Interviewer: The target is PraB, the protein activator of alkane oxidation from Legionella, perhaps only one domain of it. Its sequence is: MLKKMIMATLCMINLSAYANEDLSCTVEVAVATPPVQFNQNVAFNVTNEFGLSKSLTMFGGKTPQFIDRLPCSPAPLTISATVYSIPTLFQGPAIGQCVLKAGPVILNGSGNSVSVVFPYDFNCPF
The binder is a 63-residue miniprotein, and the starting design reads: PSEEDIRAFARTVLRSFQRTGGKNADEVLKYKTKEMLAALQAGDEDAFYRLLLADRDYYFPPQ

The predicted pose of the binder on its target:
């Protein structure tokens, strides 16, 4: 009896915490052409220390896009960009990964957003 | 891309430039003009947008 009640309580607590999460935050991403070429892919990735991982891949020349449904919390978001070679039939291999120059971003308020532009805001070791 | 798309790009670049306090200025100058950087430093979205639009075939080549 007690073990079943504890398991149910833990499940209800976990579900309540998860259900109360504010997912209205976003990262707006853009790719500058030049220097990014036509049909060159840039994959943006947003992570945090709690296992969040969301990504969006863009060709050069696309209108700004949003990585949406991000949790609004004090947990810092790491924003990275992976640059790919120009594709032929399939997406070409990754050239390398760049990181946001300003470091992690905090989106704590409901509906908060940050705008980042590749490559202007990124540090690329290559 | 439409004029609305170009304005959306201009707004996104300006938002990011302001957030970083212009720390990306050297990177911008590699690929944009001095006039464009001046518009960004002034916080002038319309000026930056008009400069992009004036040379749209270079900055937003057709697909």
């Amino acid at each position: 009896m007690l073990k079943k009640m504890i398991m149910a309580t833990l499940c209800m607590i976990n579900l309540s915490a998860y259900a109360n999460e504010d997912l209205s935050c976003t990262v707006e991403v853009a790719v500058a052409t030049p220097p990014v070429q036509f049909n060159q892919n840039v994959a943006f990735n947003v992570t945090n220390e709690f296992g969040l991982s969301k990504s969006l891949t863009m060709f050069g020349g696309k209108t700004p896009q949003f990585i949406d449904r991000l949790p609004c919390s004090p947990a810092p978001l790491t924003i990275s960009a992976t640059v790919y070679s120009i594709p032929t039939l399939f997406q070409g291999p990754a050239i390398g990964q760049c990181v946001l120059k300003a470091g992690p971003v905090i989106l704590n308020g409901s509906g908060n957003s940050v705008s980042v532009v590749f490559p202007y805001d990124f540090n690329c070791p290559f | 891309p439409s004029e609305e798309d170009i304005r959306a790009f201009a707004r996104t670049v300006l938002r990011s430039f302001q957030r970083t306090g212009g720390k990306n200025a050297d990177e911008v100058l590699k690929y944009k003009t001095k006039e464009m950087l001046a518009a960004l430093q002034a916080g002038d979205e319309d000026a930056f947008y008009r400069l992009l639009l004036a040379d749209r075939d270079y900055y937003f080549p057709p697909q």
How does it sit on the target?

Designer: In the predicted complex, two binder helices and the C-terminal loop cover a patch of target strands, loops and a short helix. Helix 1 runs along the strands. Its Phe9 rests on the target's Ala30 and Ala32, its Arg15 forms a salt bridge with Glu28, and its Ser16 hydrogen-bonds to Asp121. Helix 2 meets the target's Tyr120 through Asn24, Glu27 and Val28, while its Tyr31 covers Pro34 and Pro35. In the loop, Tyr58 and Tyr59 also reach Pro34, and Gln63 touches Phe38. All of this is computation, structures and outcomes alike; nobody has made these proteins or measured their binding.

Interviewer: Then each swap is tried on the running best, meaning the best design so far. I wonder if you could help me understand the effect of Lys32→Gln on how well the binder recognises the target. Lys32 follows helix 2 and both hydrogen-bonds to and lies against the target's Tyr120.

Designer: Predicted recognition looks essentially the same, so the starting design remains the running best. Gln32 keeps both contacts with Tyr120. That suggests the lysine's charge matters little here, since a neutral polar side chain does the same job.

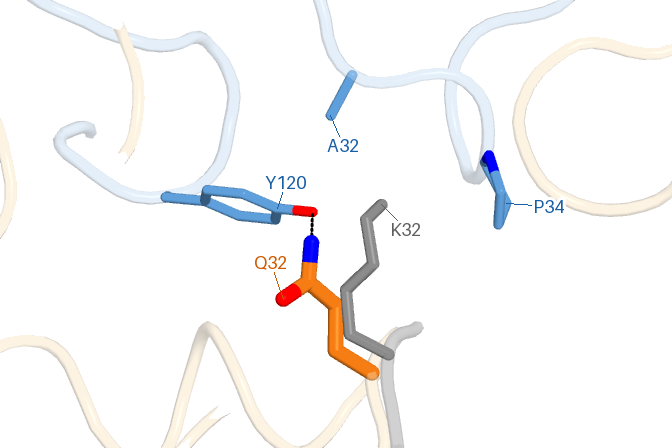
Lys32→Gln in close-up, with the old side chain gray, the new one orange and the target's Ala32, Pro34 and Tyr120 blue. Only one of the repeated predictions is pictured each time, with dashes for its possible hydrogen bonds; the description keeps to bonds found in a majority of the models.

Interviewer: True or false: Glu27→Gln strengthens binding to the target. Glu27 is on helix 2, against the target's Tyr120.

Designer: False; predicted binding is essentially unchanged, and Glu27 stays. Gln27 still touches Tyr120 and adds a hydrogen bond to the backbone of the target's Phe122. The extra bond brings no predicted gain, and the contacts don't say why.

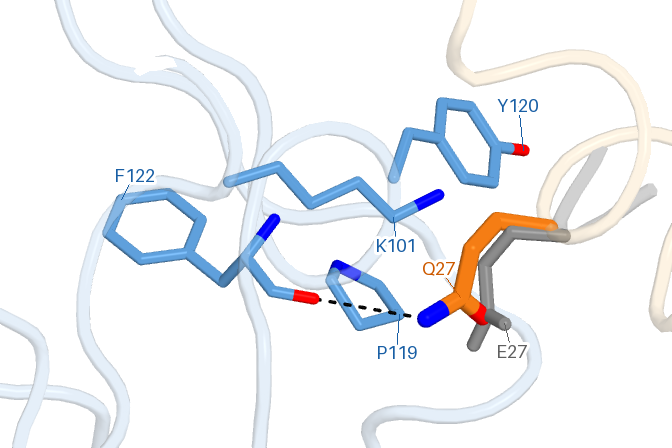
Glu27→Gln beside the target's Lys101, Pro119, Tyr120 and Phe122.

Interviewer: Asn24, also on helix 2, touches Tyr120 and hydrogen-bonds to the target's Asp121. Is the Asn24→Arg variant a weaker or stronger partner for the target?

Designer: Weaker, by prediction, so Asn24 stays. One might expect a positive charge to suit Asp121, but the model can't settle Arg24 in a reliable position. Arginine is much larger than asparagine, and that bulk may be the difficulty.

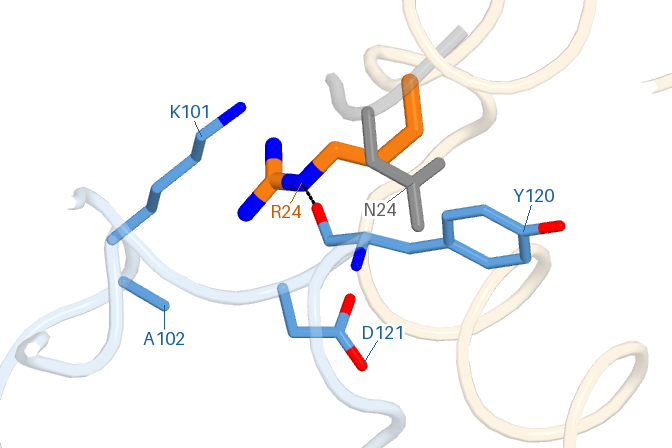
Asn24→Arg beside the target's Lys101, Ala102, Tyr120 and Asp121.

Interviewer: Predict the direction in which Arg15→Glu shifts affinity for the target. Arg15, on helix 1, has the salt bridge with Glu28 and also touches Ser115.

Designer: Downward; affinity is expected to drop, and Arg15 is kept. Glu15 has no dependable placement in the model. The likely reason is charge: the swap sets a negative side chain near the target's own negative Glu28.

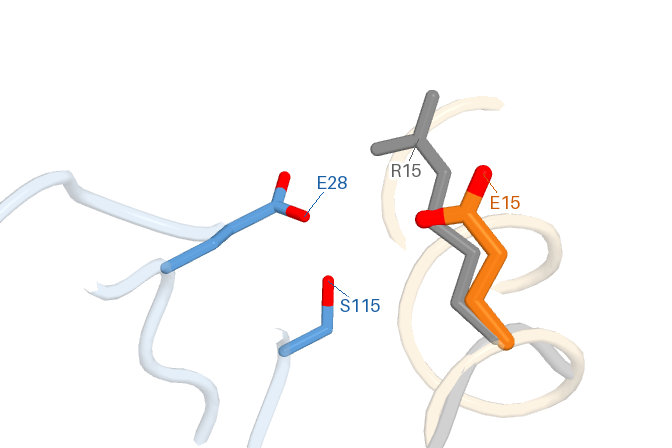
Arg15→Glu, laid onto the earlier design's pose, with the target's Glu28 and Ser115.

Interviewer: Further along helix 1, Arg19 touches the target's Val114 and hydrogen-bonds to the backbone of Ser115. How would Arg19→His change the interaction with the target?

Designer: It would strengthen it, according to the predictions, so His19 is carried forward in a new running best. His19 keeps both contacts and also lies against Ser115, as the binder's Ser16 now does. A smaller polar side chain seems to be enough at this spot.

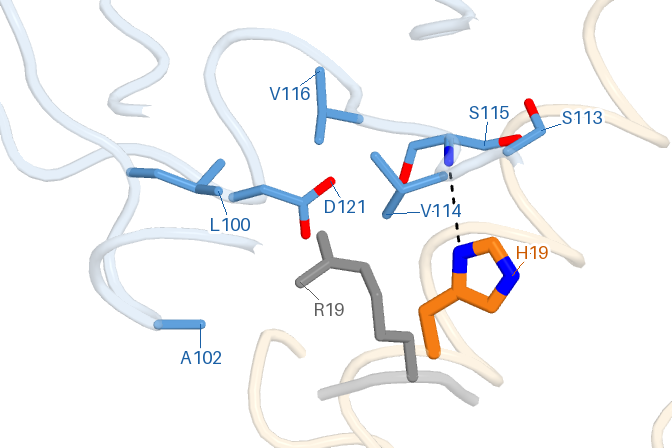
Arg19→His beside the target's Leu100, Ala102, Ser113, Val114, Ser115, Val116 and Asp121.

Interviewer: I was wondering whether you might tell me if the Val28→Leu change makes this binder a weaker binder of the target. Val28 is the helix 2 residue that touches Tyr120.

Designer: Not weaker, just equivalent, as far as the model can tell. Val28 remains in the running best. Leu28 meets the same Tyr120, which fits a trade of one greasy side chain for a slightly larger one.

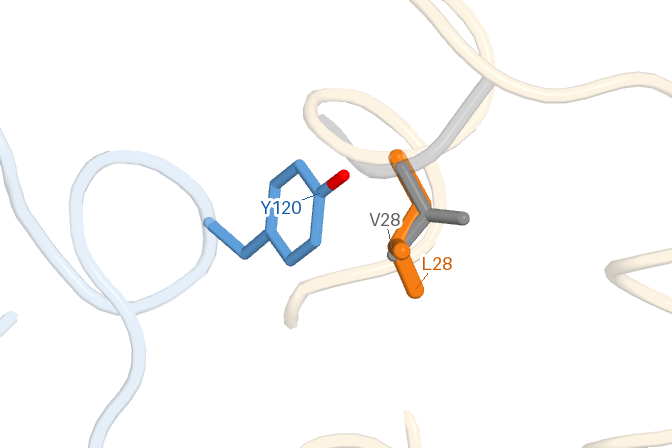
Val28→Leu beside the target's Tyr120.

Interviewer: Next comes a double swap. Val13 on helix 1 touches the target's Val117 and Tyr120, and Tyr31 on helix 2 covers Pro34 and Pro35. I wonder if you could help me understand the effect of Val13→Ile + Tyr31→Asp on how well the binder recognises the target.

Designer: Predicted recognition suffers badly, and neither swap is kept. Both new side chains lose any reliable placement. Replacing an aromatic ring with a charged aspartate beside two prolines looks unfavorable, but the pair can't show how much each swap contributes.

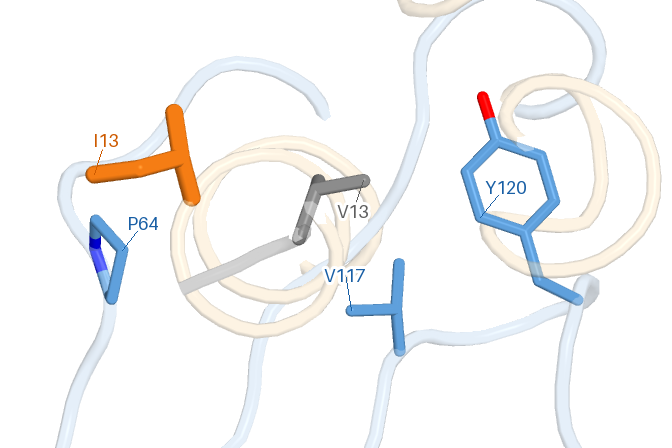
Val13→Ile, laid onto the earlier design's pose, with the target's Pro64, Val117 and Tyr120.

Interviewer: True or false: Phe9→Met strengthens binding to the target. Phe9, on helix 1, sits on Ala30 and Ala32.

Designer: False; binding is predicted to get weaker, and Phe9 stays. Met9 still touches Ala30 but exchanges Ala32 for Pro64. Methionine is greasy too, so the loss probably reflects the missing aromatic ring.

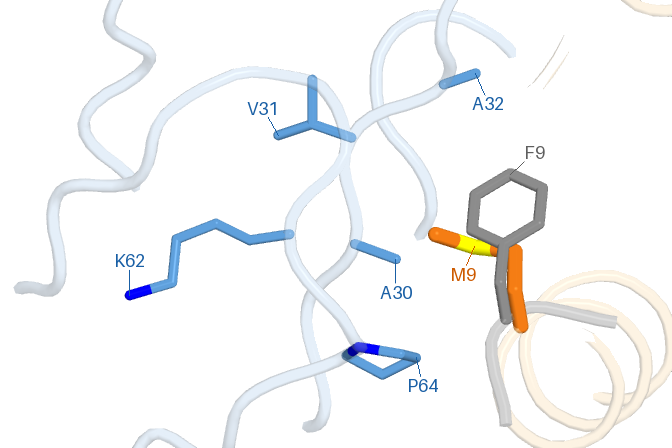
Phe9→Met beside the target's Ala30, Val31, Ala32, Lys62 and Pro64.

Interviewer: Positions 13 and 31 come up again, with the same starting contacts: Val117 and Tyr120 for Val13, the two prolines for Tyr31. Is the Val13→Met + Tyr31→Val variant a weaker or stronger partner for the target?

Designer: Much weaker, the predictions say, so both original residues remain. Neither Met13 nor Val31 is placed with confidence. This time both replacements are greasy, so hydrophobic character alone doesn't seem to satisfy the two sites together. Which swap does more harm stays open.

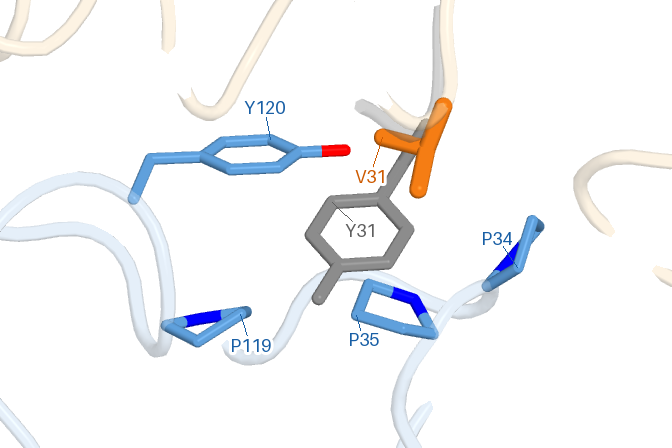
Tyr31→Val beside the target's Pro34, Pro35, Pro119 and Tyr120.

Interviewer: Two small helix 1 residues now. Ala8 touches Pro64, while Ser16 touches Ser115 and hydrogen-bonds to Asp121. Predict the direction in which Ala8→Trp + Ser16→Trp shifts affinity for the target.

Designer: Sharply downward, in the model's estimate, and neither tryptophan is kept. Both lack a trustworthy position. Two very large side chains replace two very small ones, so crowding is the natural suspicion, though the blame can't be divided between them.

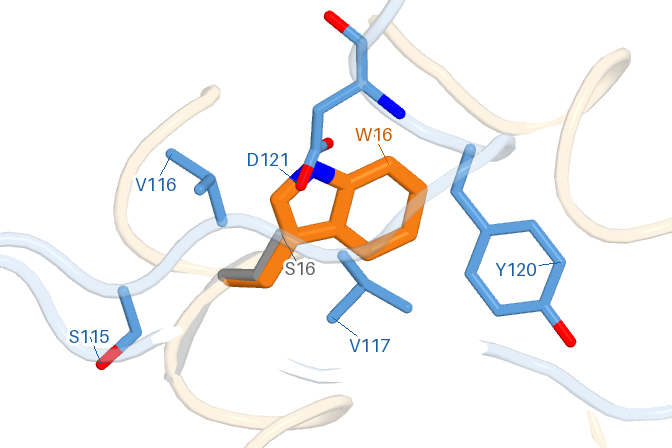
Ser16→Trp, laid onto the earlier design's pose, with the target's Ser115, Val116, Val117, Tyr120 and Asp121.

Interviewer: Back to Asn24, with its contact to Tyr120 and its hydrogen bond to Asp121. How would Asn24→Lys change the interaction with the target?

Designer: It would weaken it, by prediction, so Asn24 stays once more. Lys24 has no settled position, just like Arg24 before it. Both are long and positively charged, and neither appears to replace the compact, neutral asparagine.

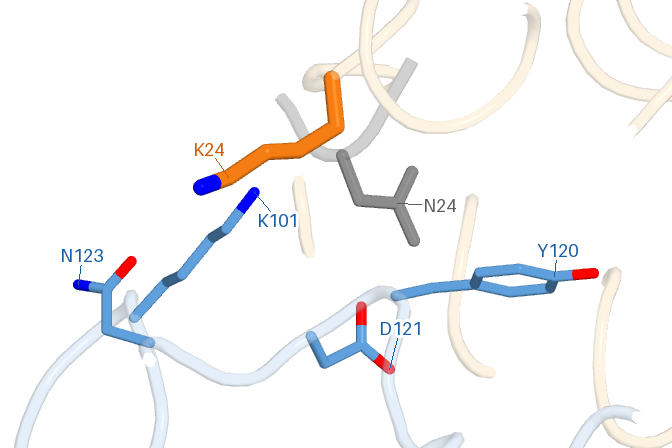
Asn24→Lys, laid onto the earlier design's pose, with the target's Lys101, Tyr120, Asp121 and Asn123.

Interviewer: I was wondering whether you might tell me if the Arg15→Gln change makes this binder a weaker binder of the target. Arg15 still has its salt bridge to Glu28 and its contact with Ser115.

Designer: Yes, a much weaker binder, as predicted, and Arg15 is retained. Gln15 isn't placed reliably. Like glutamate, glutamine lacks the positive charge that pairs with Glu28. Charge doesn't explain why the neutral swap fares so badly, though, when the negative one gave a plain rather than a large loss.

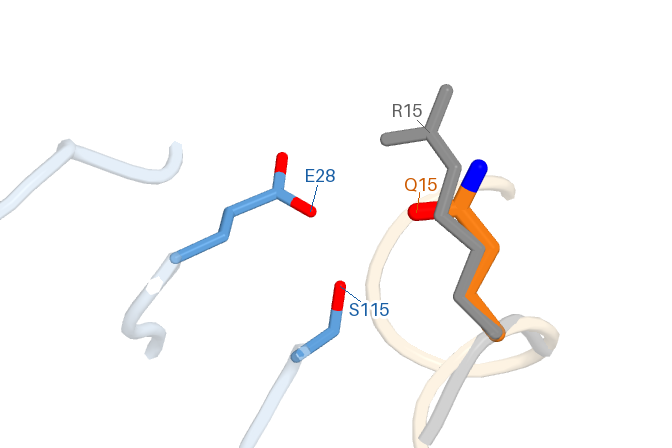
Arg15→Gln, laid onto the earlier design's pose, with the target's Glu28 and Ser115.

Interviewer: Now the C-terminal loop, where Tyr58 rests on Pro34. I wonder if you could help me understand the effect of Tyr58→Val on how well the binder recognises the target.

Designer: Predicted recognition suffers, so Tyr58 stays. Val58 makes only faint contact with Thr33 and Pro34. Valine is smaller and has no ring, which probably leaves less surface against the proline.

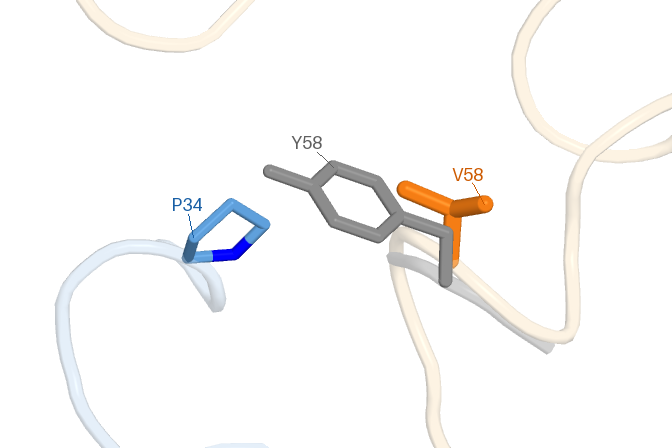
Tyr58→Val beside the target's Pro34.

Interviewer: True or false: Tyr58→Ile + Gln63→Phe strengthens binding to the target. Tyr58 has that Pro34 contact, and Gln63, the last residue, touches Phe38.

Designer: False; binding gets weaker in the prediction, and both swaps are dropped. Neither new side chain has a firm position. Losing the ring at 58 is a plausible cause, given the valine result, but Phe63 was never tried alone, so its effect is unknown.

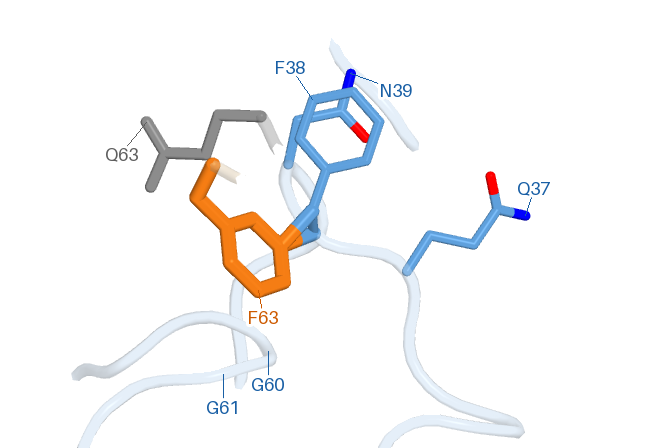
Gln63→Phe beside the target's Gln37, Phe38, Asn39, Gly60 and Gly61.

Interviewer: Asp26 on helix 2 has no steady target contact, while Lys32 has its hydrogen bond and its contact with Tyr120. Is the Asp26→Glu + Lys32→Tyr variant a weaker or stronger partner for the target?

Designer: Stronger, it appears from the predictions, and both swaps join His19 in the new running best. Tyr32 keeps both kinds of contact with Tyr120, and Glu26 still has no steady one. An aromatic ring facing another is a reasonable explanation, but the two swaps weren't separated. Some neighboring contacts also disappear, including those of Val13 and Asn24 with Tyr120.

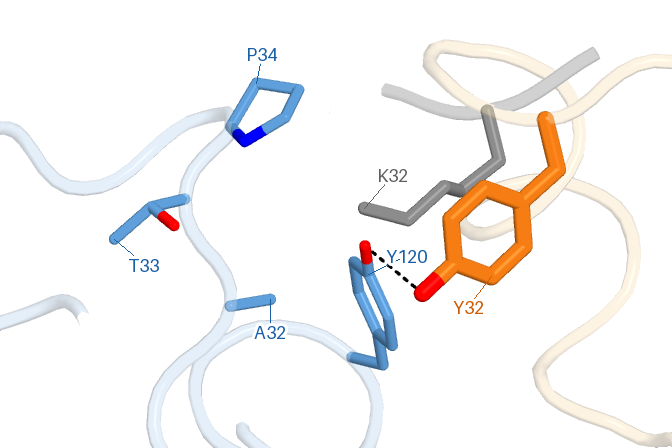
Lys32→Tyr beside the target's Ala32, Thr33, Pro34 and Tyr120.

Interviewer: Val28 again, still against Tyr120, but now in this new background. Predict the direction in which Val28→Leu shifts affinity for the target.

Designer: Upward; affinity is predicted to rise, and Leu28 is carried forward. It touches Tyr120, just as valine did, while Val13 loses its contact with Val117. The contacts don't explain the gain, or why the same swap made no difference earlier. The changed surroundings may matter.

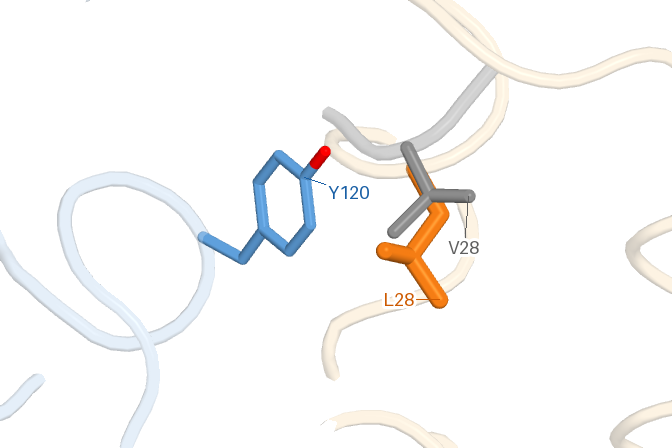
Val28→Leu, in the later background, beside the target's Tyr120.

Interviewer: His19 touches Val114 and Ser115 and hydrogen-bonds to the backbone of Ser115. How would His19→Gln change the interaction with the target?

Designer: It likely wouldn't change it, by the model's reckoning, so His19 stays. Gln19 reproduces every one of those contacts. That suggests a medium-sized polar side chain is what counts here, rather than histidine's ring.

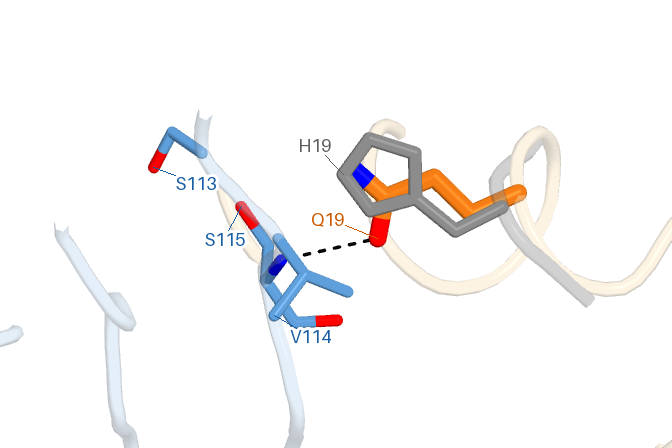
His19→Gln beside the target's Ser113, Val114 and Ser115.

Interviewer: Tyr31 now touches Pro34, Pro35 and Tyr120, and Tyr58 still rests on Pro34. I was wondering whether you might tell me if the Tyr31→Asn + Tyr58→Leu change makes this binder a weaker binder of the target.

Designer: Yes, a far weaker binder in the prediction, and both tyrosines stay. Asn31 keeps only Pro34, and Leu58 has just a slight hold on Thr33 and Pro34. Tyr32 also loses its hydrogen bond to Tyr120. Removing two aromatic rings from the proline surface probably hurts, though the shares can't be separated.

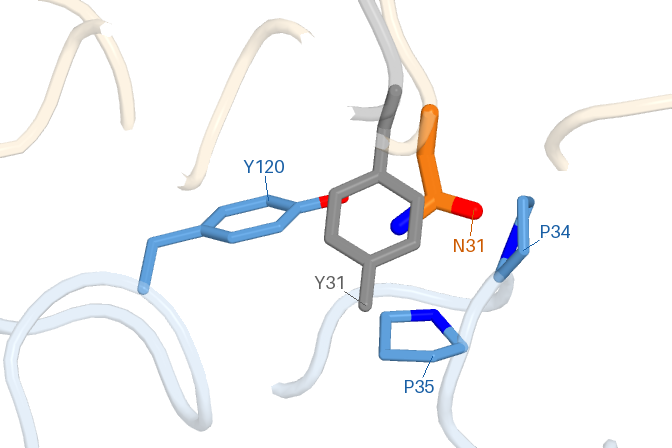
Tyr31→Asn beside the target's Pro34, Pro35 and Tyr120.

Interviewer: So which design ends up on top?

Designer: The one carrying Arg19→His, Asp26→Glu, Lys32→Tyr and Val28→Leu. It is predicted to be far better than the starting design, with a confidently modelled interface. Its sequence is: PSEEDIRAFARTVLRSFQHTGGKNAEELLKYYTKEMLAALQAGDEDAFYRLLLADRDYYFPPQ

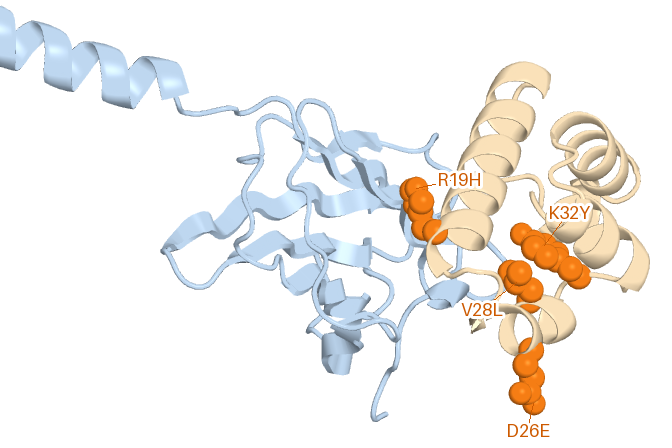
The whole final complex, with the target pale blue, the binder pale orange and the side chains that differ from the start as orange spheres.

Interviewer: What does this target want from a binder, then?

Designer: The predictions favor a positive charge at binder position 15, facing the target's Glu28; both replacements for Arg15 lose. They favor an aromatic ring at 9, over Ala30 and Ala32, where methionine falls short. Around Pro34, they favor keeping tyrosine at 58. Tyr31 probably matters too, but it was only ever changed alongside another residue.

Near Tyr120, leucine at 28 helps in the later background, and tyrosine at 32 looks promising, though its gain is shared with Glu26. Position 27 accepts glutamate or glutamine equally well. Position 24 should stay a compact, neutral asparagine near Asp121, and position 19 suits a medium-sized polar side chain that can reach the backbone of Ser115.

As for what to avoid, the predictions speak against long, charged side chains at 24, loss of the positive charge at 15, and loss of the ring at 58. Tryptophan at 8 and 16 together is also a poor bet. Val13 and Gln63 remain open questions, because neither was tested by itself.